# An antibody Fv against a bacterial AIG2-like protein

The starting design is an antibody Fv, a heavy and a light variable domain totalling 223 residues, and the prediction gives it no settled position on its target. That target is a bacterial gamma-glutamylcyclotransferase AIG2-like domain-containing protein, of which the sequence here may be a single domain.

Target sequence: MNIVECLFSYGTLQNTSVQLETFGRKLEGHADQLLGHKLEMVEICDVDVVALSGETHHPIAVVSKDKNDFVSGVIFEITPEELAQSDEYEVNEYKRVMGEFKSGQKAWVYVQA

Starting design: VH: QVQLQESGPGLVKPSETLSLTCTVSGFKVEFWVWHWVRQAPGKGLEWLGVILGDGKAYYNTPFTSRLTISVDTSKNQFSLKLSSVTAADTAVYYCAREAWKALDHWGQGTLVTVSS VL: EIVLTQSPDFQSVTPKEKVTITCRASQSVRIYLHWYQQKPDQSPKLLIKHITTLESGIPSRFSGSGSGTDFTLTINSLEAEDAATYYCQQQYRRPSTFGQGTKLEIK

The predicted pose of the binder on its target:
């Protein structure tokens, strides 16, 4: 597999078991901070999802008015195929944008659509 | 290249434990997801279970009381134990790697016969 | 458990013909539907992953289509070497399941 894409996660993808469940492999990653964003909790409006999951809200990165705000997480190295499949998994709730990070690295991040 | 090789006894007596090992080369076993699938002579493929590289395992419903799958990172292997076997457990046993939910690499298979 | 039902169970086919094999799921499996080929006395081989994506090294005469619950494997212009048993598999929900298989033989 050619690893040529970077994806930032501020959520459960940082857990090894979630990586194995979702992608079928452990991901290689490095800690970083997404600049100019903050986490907000967004209400899950689908009553069937709330009933199944037991969660009423989920975290989402949003652009912050305070340029000193940041979101901590991990940048993972993935293949273009894995990135495309992540887009299909996330398509209904998020959009993917290129973020800028404290390290100076660029990576993809899912933010509010 | 990822290569998978099943090994273990080809003949097992009824009521005993069937034990197989899959030796993995080309990748670290702890970084991937691994499956066991079997095929009785002349029959279709039957999914037995899966083990994540971190050691969490999940089994097909009929096997939950008899089947154990484990990983040994020091030997780069994962294993299957099936207790209390009967003639119905006679099959070719395959180990396989999961990548992105598809089984993209398979071992050559090993026939295990359950007979007195 | 998600049941996969293939059709037909068996088909005798002539080289150069177009062959279609169907797989119907008892509930949606989203994109997690894969196709395998198994030649006699060999291990299964991944042909198509995620409904439509051809695995590296698989001839372009193979294609996959469908969505949700209804899926099709197509062989355009059958070759003699394509005589095999074909299985669909879902990996959306545990336990993972296979269809019962479709055996293709050459007339």
């Amino acid at each position: 597999m050619n690893i040529v894409e970077c994806l930032f996660s501020y959520g459960t993808l940082q857990n090894t078991s979630v990586q194995l469940e979702t992608f079928g492999r452990k991901l290689e990653g490095h800690a970083d901070q997404l600049l100019g964003h903050k986490l907000e909790m967004v209400e899950i409006c689908d009553v069937d999802v709330v009933a199944l999951s037991g969660e009423t809200h989920h975290p989402i990165a949003v652009v912050s008015k305070d340029k000193n705000d940041f979101v901590s997480g991990v940048i993972f190295e993935i293949t273009p195929e894995e990135l495309a499949q992540s887009d299909e998994y996330e398509v209904n709730e998020y959009k993917r944008v290129m973020g800028e990070f404290k390290s100076g690295q660029k990576a993809w991040v899912y933010v509010q659509a | 290249q990822v290569q998978l090789q099943e090994s273990g006894p080809g003949l097992v007596k009824p009521s005993e434990t069937l034990s197989l090992t899959c030796t993995v080369s080309g990748f670290k076993v702890e970084f991937w997801v691994w499956h066991w699938v079997r095929q009785a002579p002349g029959k279709g493929l039957e999914w037995l279970g899966v083990i994540l590289g971190d050691g969490k395992a999940y089994y097909n419903t009929p096997f939950t009381s008899r089947l154990t799958i484990s990983v040994d990172t020091s030997k780069n292997q994962f294993s299957l134990k099936l207790s209390s076997v009967t003639a119905a457990d006679t099959a070719v046993y395959y180990c396989a790697r999961e990548a992105w939910k598809a089984l993209d690499h398979w071992g050559q298979g090993t026939l295990v016969t359950v007979s007195s | 458990e998600i049941v996969l039902t293939q059709s037909p169970d068996f088909q005798s086919v002539t080289p150069k013909e177009k062959v279609t094999i169907t797989c119907r799921a008892s509930q949606s499996v989203r994109i997690y539907l894969h196709w395998y080929q198994q030649k006699p006395d060999q291990s299964p081989k991944l042909l198509i992953k995620h409904i439509t994506t051809l695995e590296s090294g698989i001839p372009s005469r193979f294609s996959g289509s469908g969505s949700g619950t209804d899926f099709t494997l197509t062989i355009n212009s059958l070759e003699a070497e394509d005589a095999a048993t074909y299985y669909c598999q879902q990996q959306y929900r545990r336990p993972s399941t296979f269809g019962q298989g479709t055996k293709l033989e050459i007339k």

Residues are numbered sequentially along each chain, not by an antibody scheme. All structures and binding changes here come from computer prediction, not from laboratory measurement. Each variant carries one mutation and is compared with the template, the best design up to that point.

## The heavy-chain loops and CDR-L3

What does heavy F31→D do in CDR-H1?

Predicted affinity increases, and this variant becomes the template. The Fv now takes a definite position, in which heavy D31 rests against target K26 and the two backbones share a hydrogen bond. That bond does not require aspartate, but a small acidic side chain plausibly suits the neighbourhood of a lysine better than a phenyl ring does. With no reliable starting structure to compare, this remains an inference.

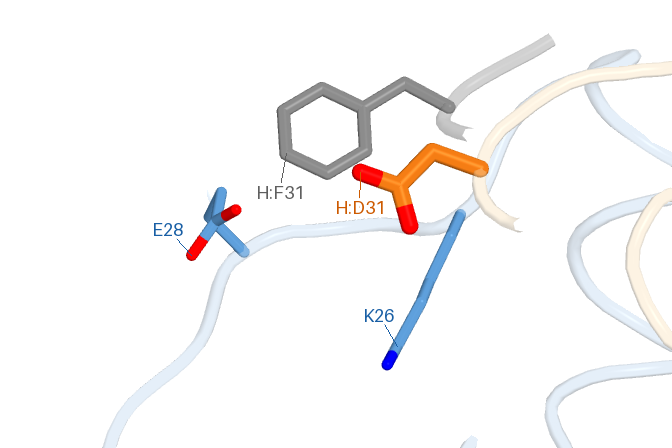
Heavy F31→D, with the old side chain in gray, the new one in orange, and target K26 and E28 in blue. In every panel, a dashed line is a polar contact in that particular model; only those that persist from model to model count as bonds in the text.

How does the design respond to heavy K101→T in CDR-H3?

It comes out behind in the prediction, so lysine stays. In the template, heavy K101 donates a hydrogen bond to the backbone of target E21. With threonine, the Fv can no longer be placed reliably. The much shorter side chain probably cannot reach that backbone, which may remove a contact that helps orient the loop.

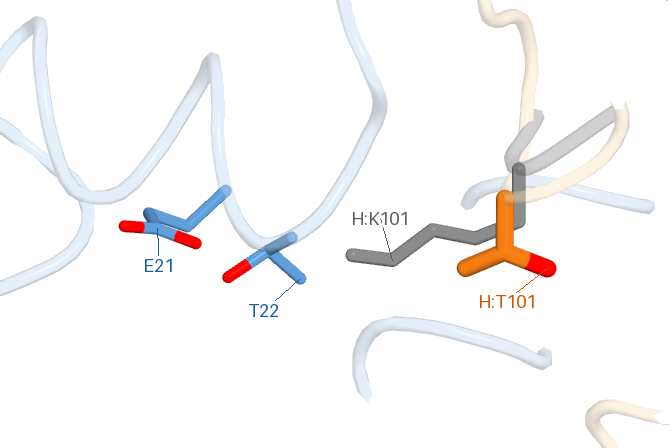
Heavy K101→T beside target E21 and T22.

What happens with light R93→F in CDR-L3?

Predicted binding is reduced, and the mutation is dropped. Light R93 forms a salt bridge with target D48, whereas phenylalanine finds no consistent partner. The lost bridge need not be the cause, since a bulky hydrophobic ring left unpaired near an acidic surface may carry a cost of its own.

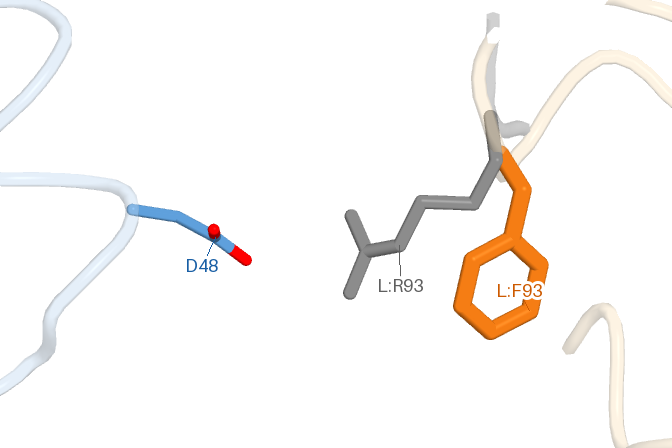
Light R93→F, shown with target D48.

Where does heavy D54→S, in CDR-H2, leave the design?

The mutation is predicted to weaken binding, and the template keeps aspartate. Heavy D54 hydrogen-bonds to target S17 and lies against target L20. Serine preserves the hydrogen bond but loses the packing, which suggests that the fit against L20 matters too. A salt bridge appears elsewhere, between light K49 and target E81, without making up the difference.

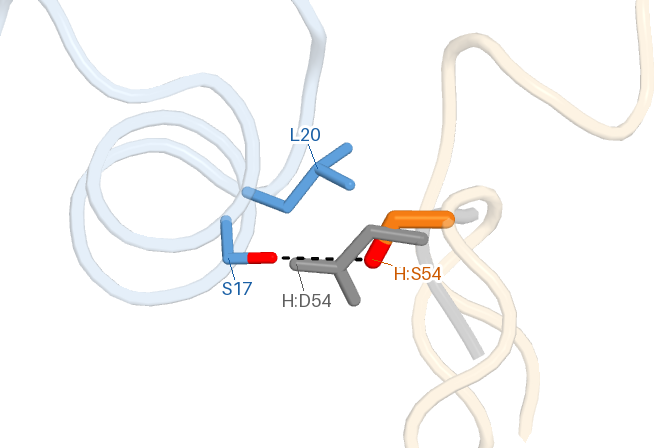
Heavy D54→S next to target S17 and L20.

What is the effect of heavy D31→P?

Predicted affinity decreases sharply, so D31 is retained. The template's packing and backbone hydrogen bond with target K26 give way to a complex with no dependable arrangement. Proline has no backbone NH to donate and restricts the shape of the chain, and either property could disrupt a pairing between backbones.

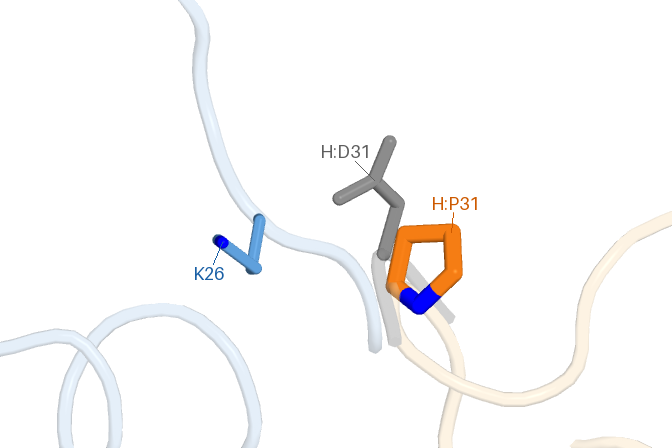
Heavy D31→P near target K26.

## The middle of CDR-H3

How does heavy W100→L compare with the template?

It comes out far ahead in the prediction and is carried forward. Heavy W100 makes a backbone-to-backbone hydrogen bond with target F23 and leans on target E81 and Q85. Leucine keeps all of this and also nestles against target F23 and E82.

The change spreads across the interface. Heavy V33 gains a backbone hydrogen bond with target G24, light I31 meets target E88, and light K49 forms a salt bridge with target E81, while heavy Y58 loses its hydrogen bond to target E21. A likely reading is that tryptophan is too large here, and a compact side chain lets the whole Fv sit closer.

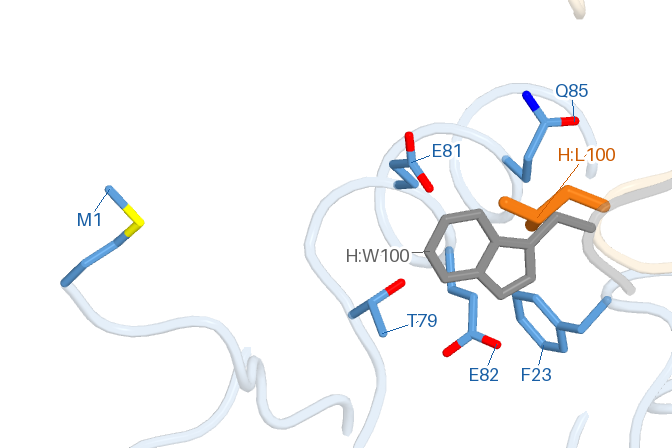
Heavy W100→L among target F23, E81, E82 and Q85.

And heavy L100→Q, at the same position?

Predicted binding is reduced, and leucine remains. Glutamine keeps the backbone bond to target F23 and the contact with E82, and adds a backbone-mediated hydrogen bond with Q85, but it no longer packs against F23, E81 or Q85. Elsewhere, heavy Y58, heavy E98 and light H50 pick up contacts with target E21, G24 and E81, respectively. Light K49 loses its bridge to target E81, and light Y92 its hydrogen bond to target D48. A longer, flexible side chain seems to fill this site less well than a compact, branched one.

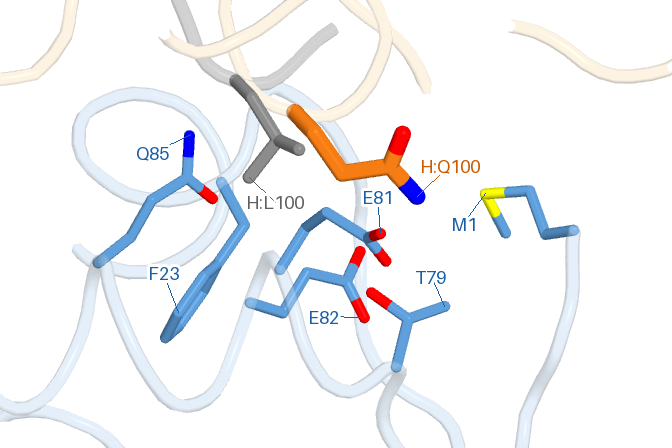
Heavy L100→Q among target F23, E81, E82 and Q85.

## CDR-H2 and the helix around target L20

What follows from heavy G53→N?

The variant falls far behind in the prediction and is set aside. Heavy G53 only grazes target L20, yet with asparagine the Fv's position becomes uncertain. There may be no room for a side chain, or the loop may need a backbone shape that glycine adopts most easily. A residue can matter greatly while making almost no contact.

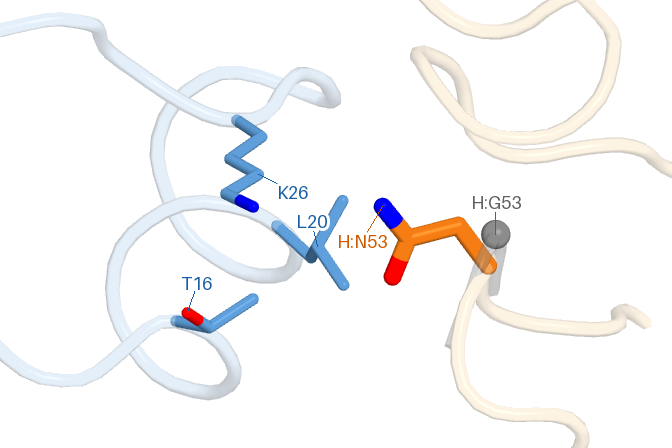
Heavy G53→N with target T16, L20 and K26.

How does heavy D54→W fare?

Predicted affinity decreases, leaving the template as it is. Aspartate's hydrogen bond to target S17 and its packing against L20 both disappear, and tryptophan makes no lasting contact in their place. Taken with the serine variant, this suggests a site suited to a modestly sized polar residue that can do both jobs.

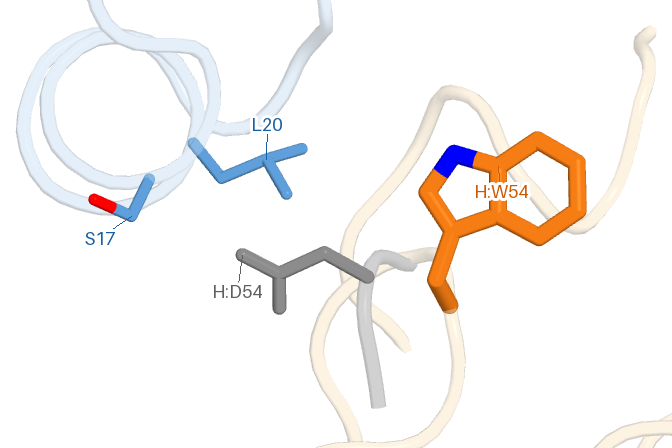
Heavy D54→W beside target S17 and L20.

## CDR-H3 and the light-chain rim

What does heavy E98→S change?

Predicted binding is essentially unchanged, and the template keeps glutamate. Heavy E98 only brushes target L20, E21 and G24, and serine brushes G24 alone. Heavy K56 comes to rest on target S17, while the hydrogen bonds from heavy V33 to target G24 and from heavy K101 to target E21 are lost. These shifts may offset each other, but the contacts do not clearly explain the tie.

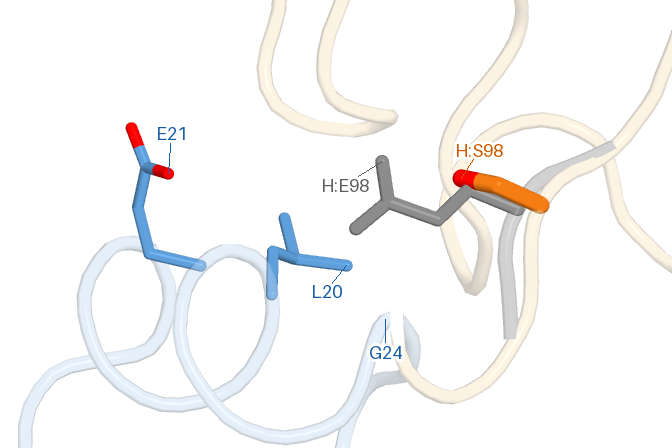
Heavy E98→S near target L20, E21 and G24.

What about light I31→S in CDR-L1?

The variant comes out about level in the prediction and is not adopted. Light I31 packs against target E88, which serine scarcely reaches. This contact between a hydrocarbon side chain and a charged residue apparently contributes little.

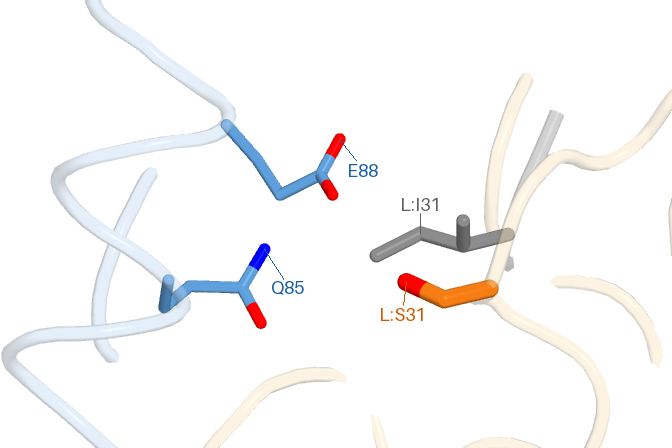
Light I31→S with target Q85 and E88.

How does heavy A99→Y affect the design?

It is predicted to strengthen binding, and it joins the template. Heavy A99 makes only glancing contact with target F23. Tyrosine extends to pack against target M1, R25 and E82, and hydrogen-bonds to E82. It appears to fill unused space, offering a ring for those long side chains to lie against and a hydroxyl suited to a carboxylate.

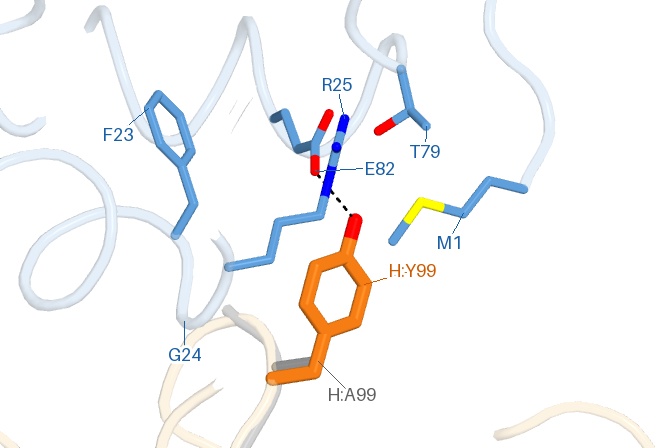
Heavy A99→Y among target M1, F23, R25 and E82.

What comes of light R93→N?

Predicted affinity holds roughly steady, and arginine stays. The salt bridge to target D48 is lost, and asparagine forms no stable contact to replace it. The bridge therefore looks dispensable, at least in this template. The earlier setback with phenylalanine may owe more to its bulk or hydrophobicity, although that variant is built on a different template.

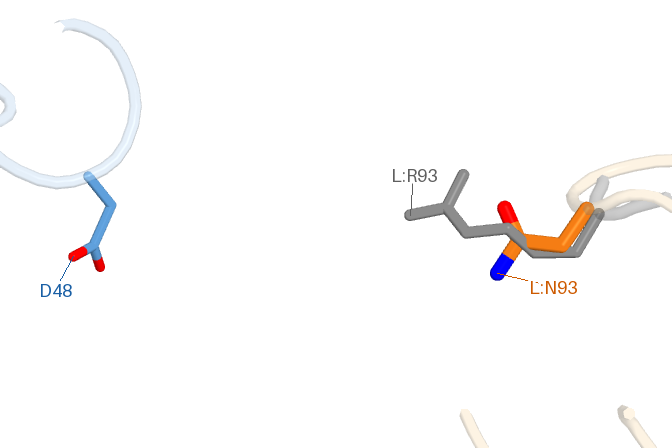
Light R93→N, shown with target D48.

What does light K49→N do in the framework?

It leaves predicted binding about the same, so lysine is kept. Light K49 bridges to target E81, while asparagine has no persistent contact with the target. Light Y32 gains a hydrogen bond to target E88, which may compensate. The bridge may also be worth little, as is common for ion pairs exposed to water.

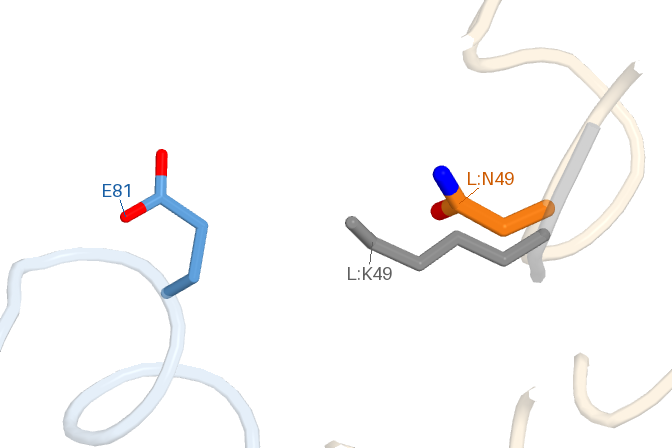
Light K49→N beside target E81.

How does heavy L100→T compare?

The two are roughly even in the prediction, and the template retains leucine. Threonine keeps the backbone bond to target F23 and the packing against E81 and Q85. It gives up packing against target F23 and E82 but hydrogen-bonds to E81, and heavy Y99 gains a hydrogen bond to target T79. Since leucine and threonine both serve, while tryptophan and glutamine trail leucine, a compact, branched shape seems to count for more than hydrophobicity alone.

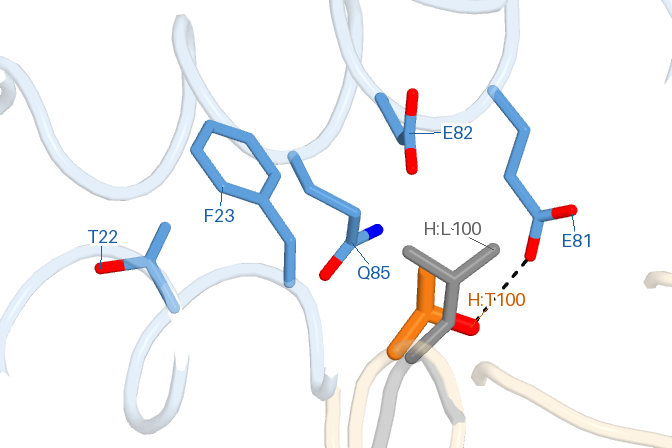
Heavy L100→T among target F23, E81, E82 and Q85.

## The interface as a whole

The best design overall is heavy F31→D + heavy A99→Y + heavy W100→L. It comes out far ahead of the start in the prediction, and its interface is modelled with confidence.

Final design: VH: QVQLQESGPGLVKPSETLSLTCTVSGFKVEDWVWHWVRQAPGKGLEWLGVILGDGKAYYNTPFTSRLTISVDTSKNQFSLKLSSVTAADTAVYYCAREYLKALDHWGQGTLVTVSS VL: EIVLTQSPDFQSVTPKEKVTITCRASQSVRIYLHWYQQKPDQSPKLLIKHITTLESGIPSRFSGSGSGTDFTLTINSLEAEDAATYYCQQQYRRPSTFGQGTKLEIK

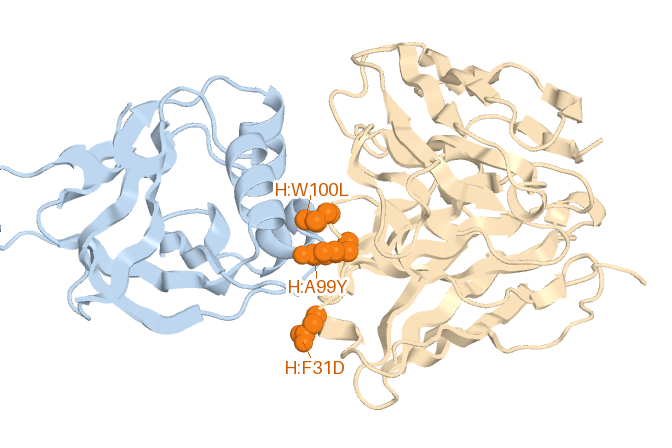
The final complex, with the target in pale blue, the binder in pale orange, and the side chains that differ from the start as orange spheres.

The predictions favor a binder that pairs its backbone with the target stretch from F23 to K26. Heavy L100 bonds to target F23, heavy V33 to G24, and heavy D31 to K26. Around this core, they favor aspartate at heavy 31, a compact, branched residue such as leucine or threonine at heavy 100, and tyrosine at heavy 99, which reaches target E82 and joins heavy W32 against target M1 and R25.

On the target helix bearing S17, L20 and E21, the preferred residues are glycine at heavy 53, aspartate at heavy 54 and a long hydrogen-bond donor, lysine, at heavy 101. Heavy L52 and Y58 also contact this helix in the final model, though no variant tests them.

The light chain supplies a positive rim, with R30, K49, R93 and R94 facing target E88, E81, D48 and E21, respectively. Light 49 and 93 each accept asparagine with little predicted change, and light 31 and heavy 98 each accept serine. The predictions argue against proline or phenylalanine at heavy 31, asparagine at heavy 53, serine or tryptophan at heavy 54, tryptophan or glutamine at heavy 100, threonine at heavy 101, and phenylalanine at light 93.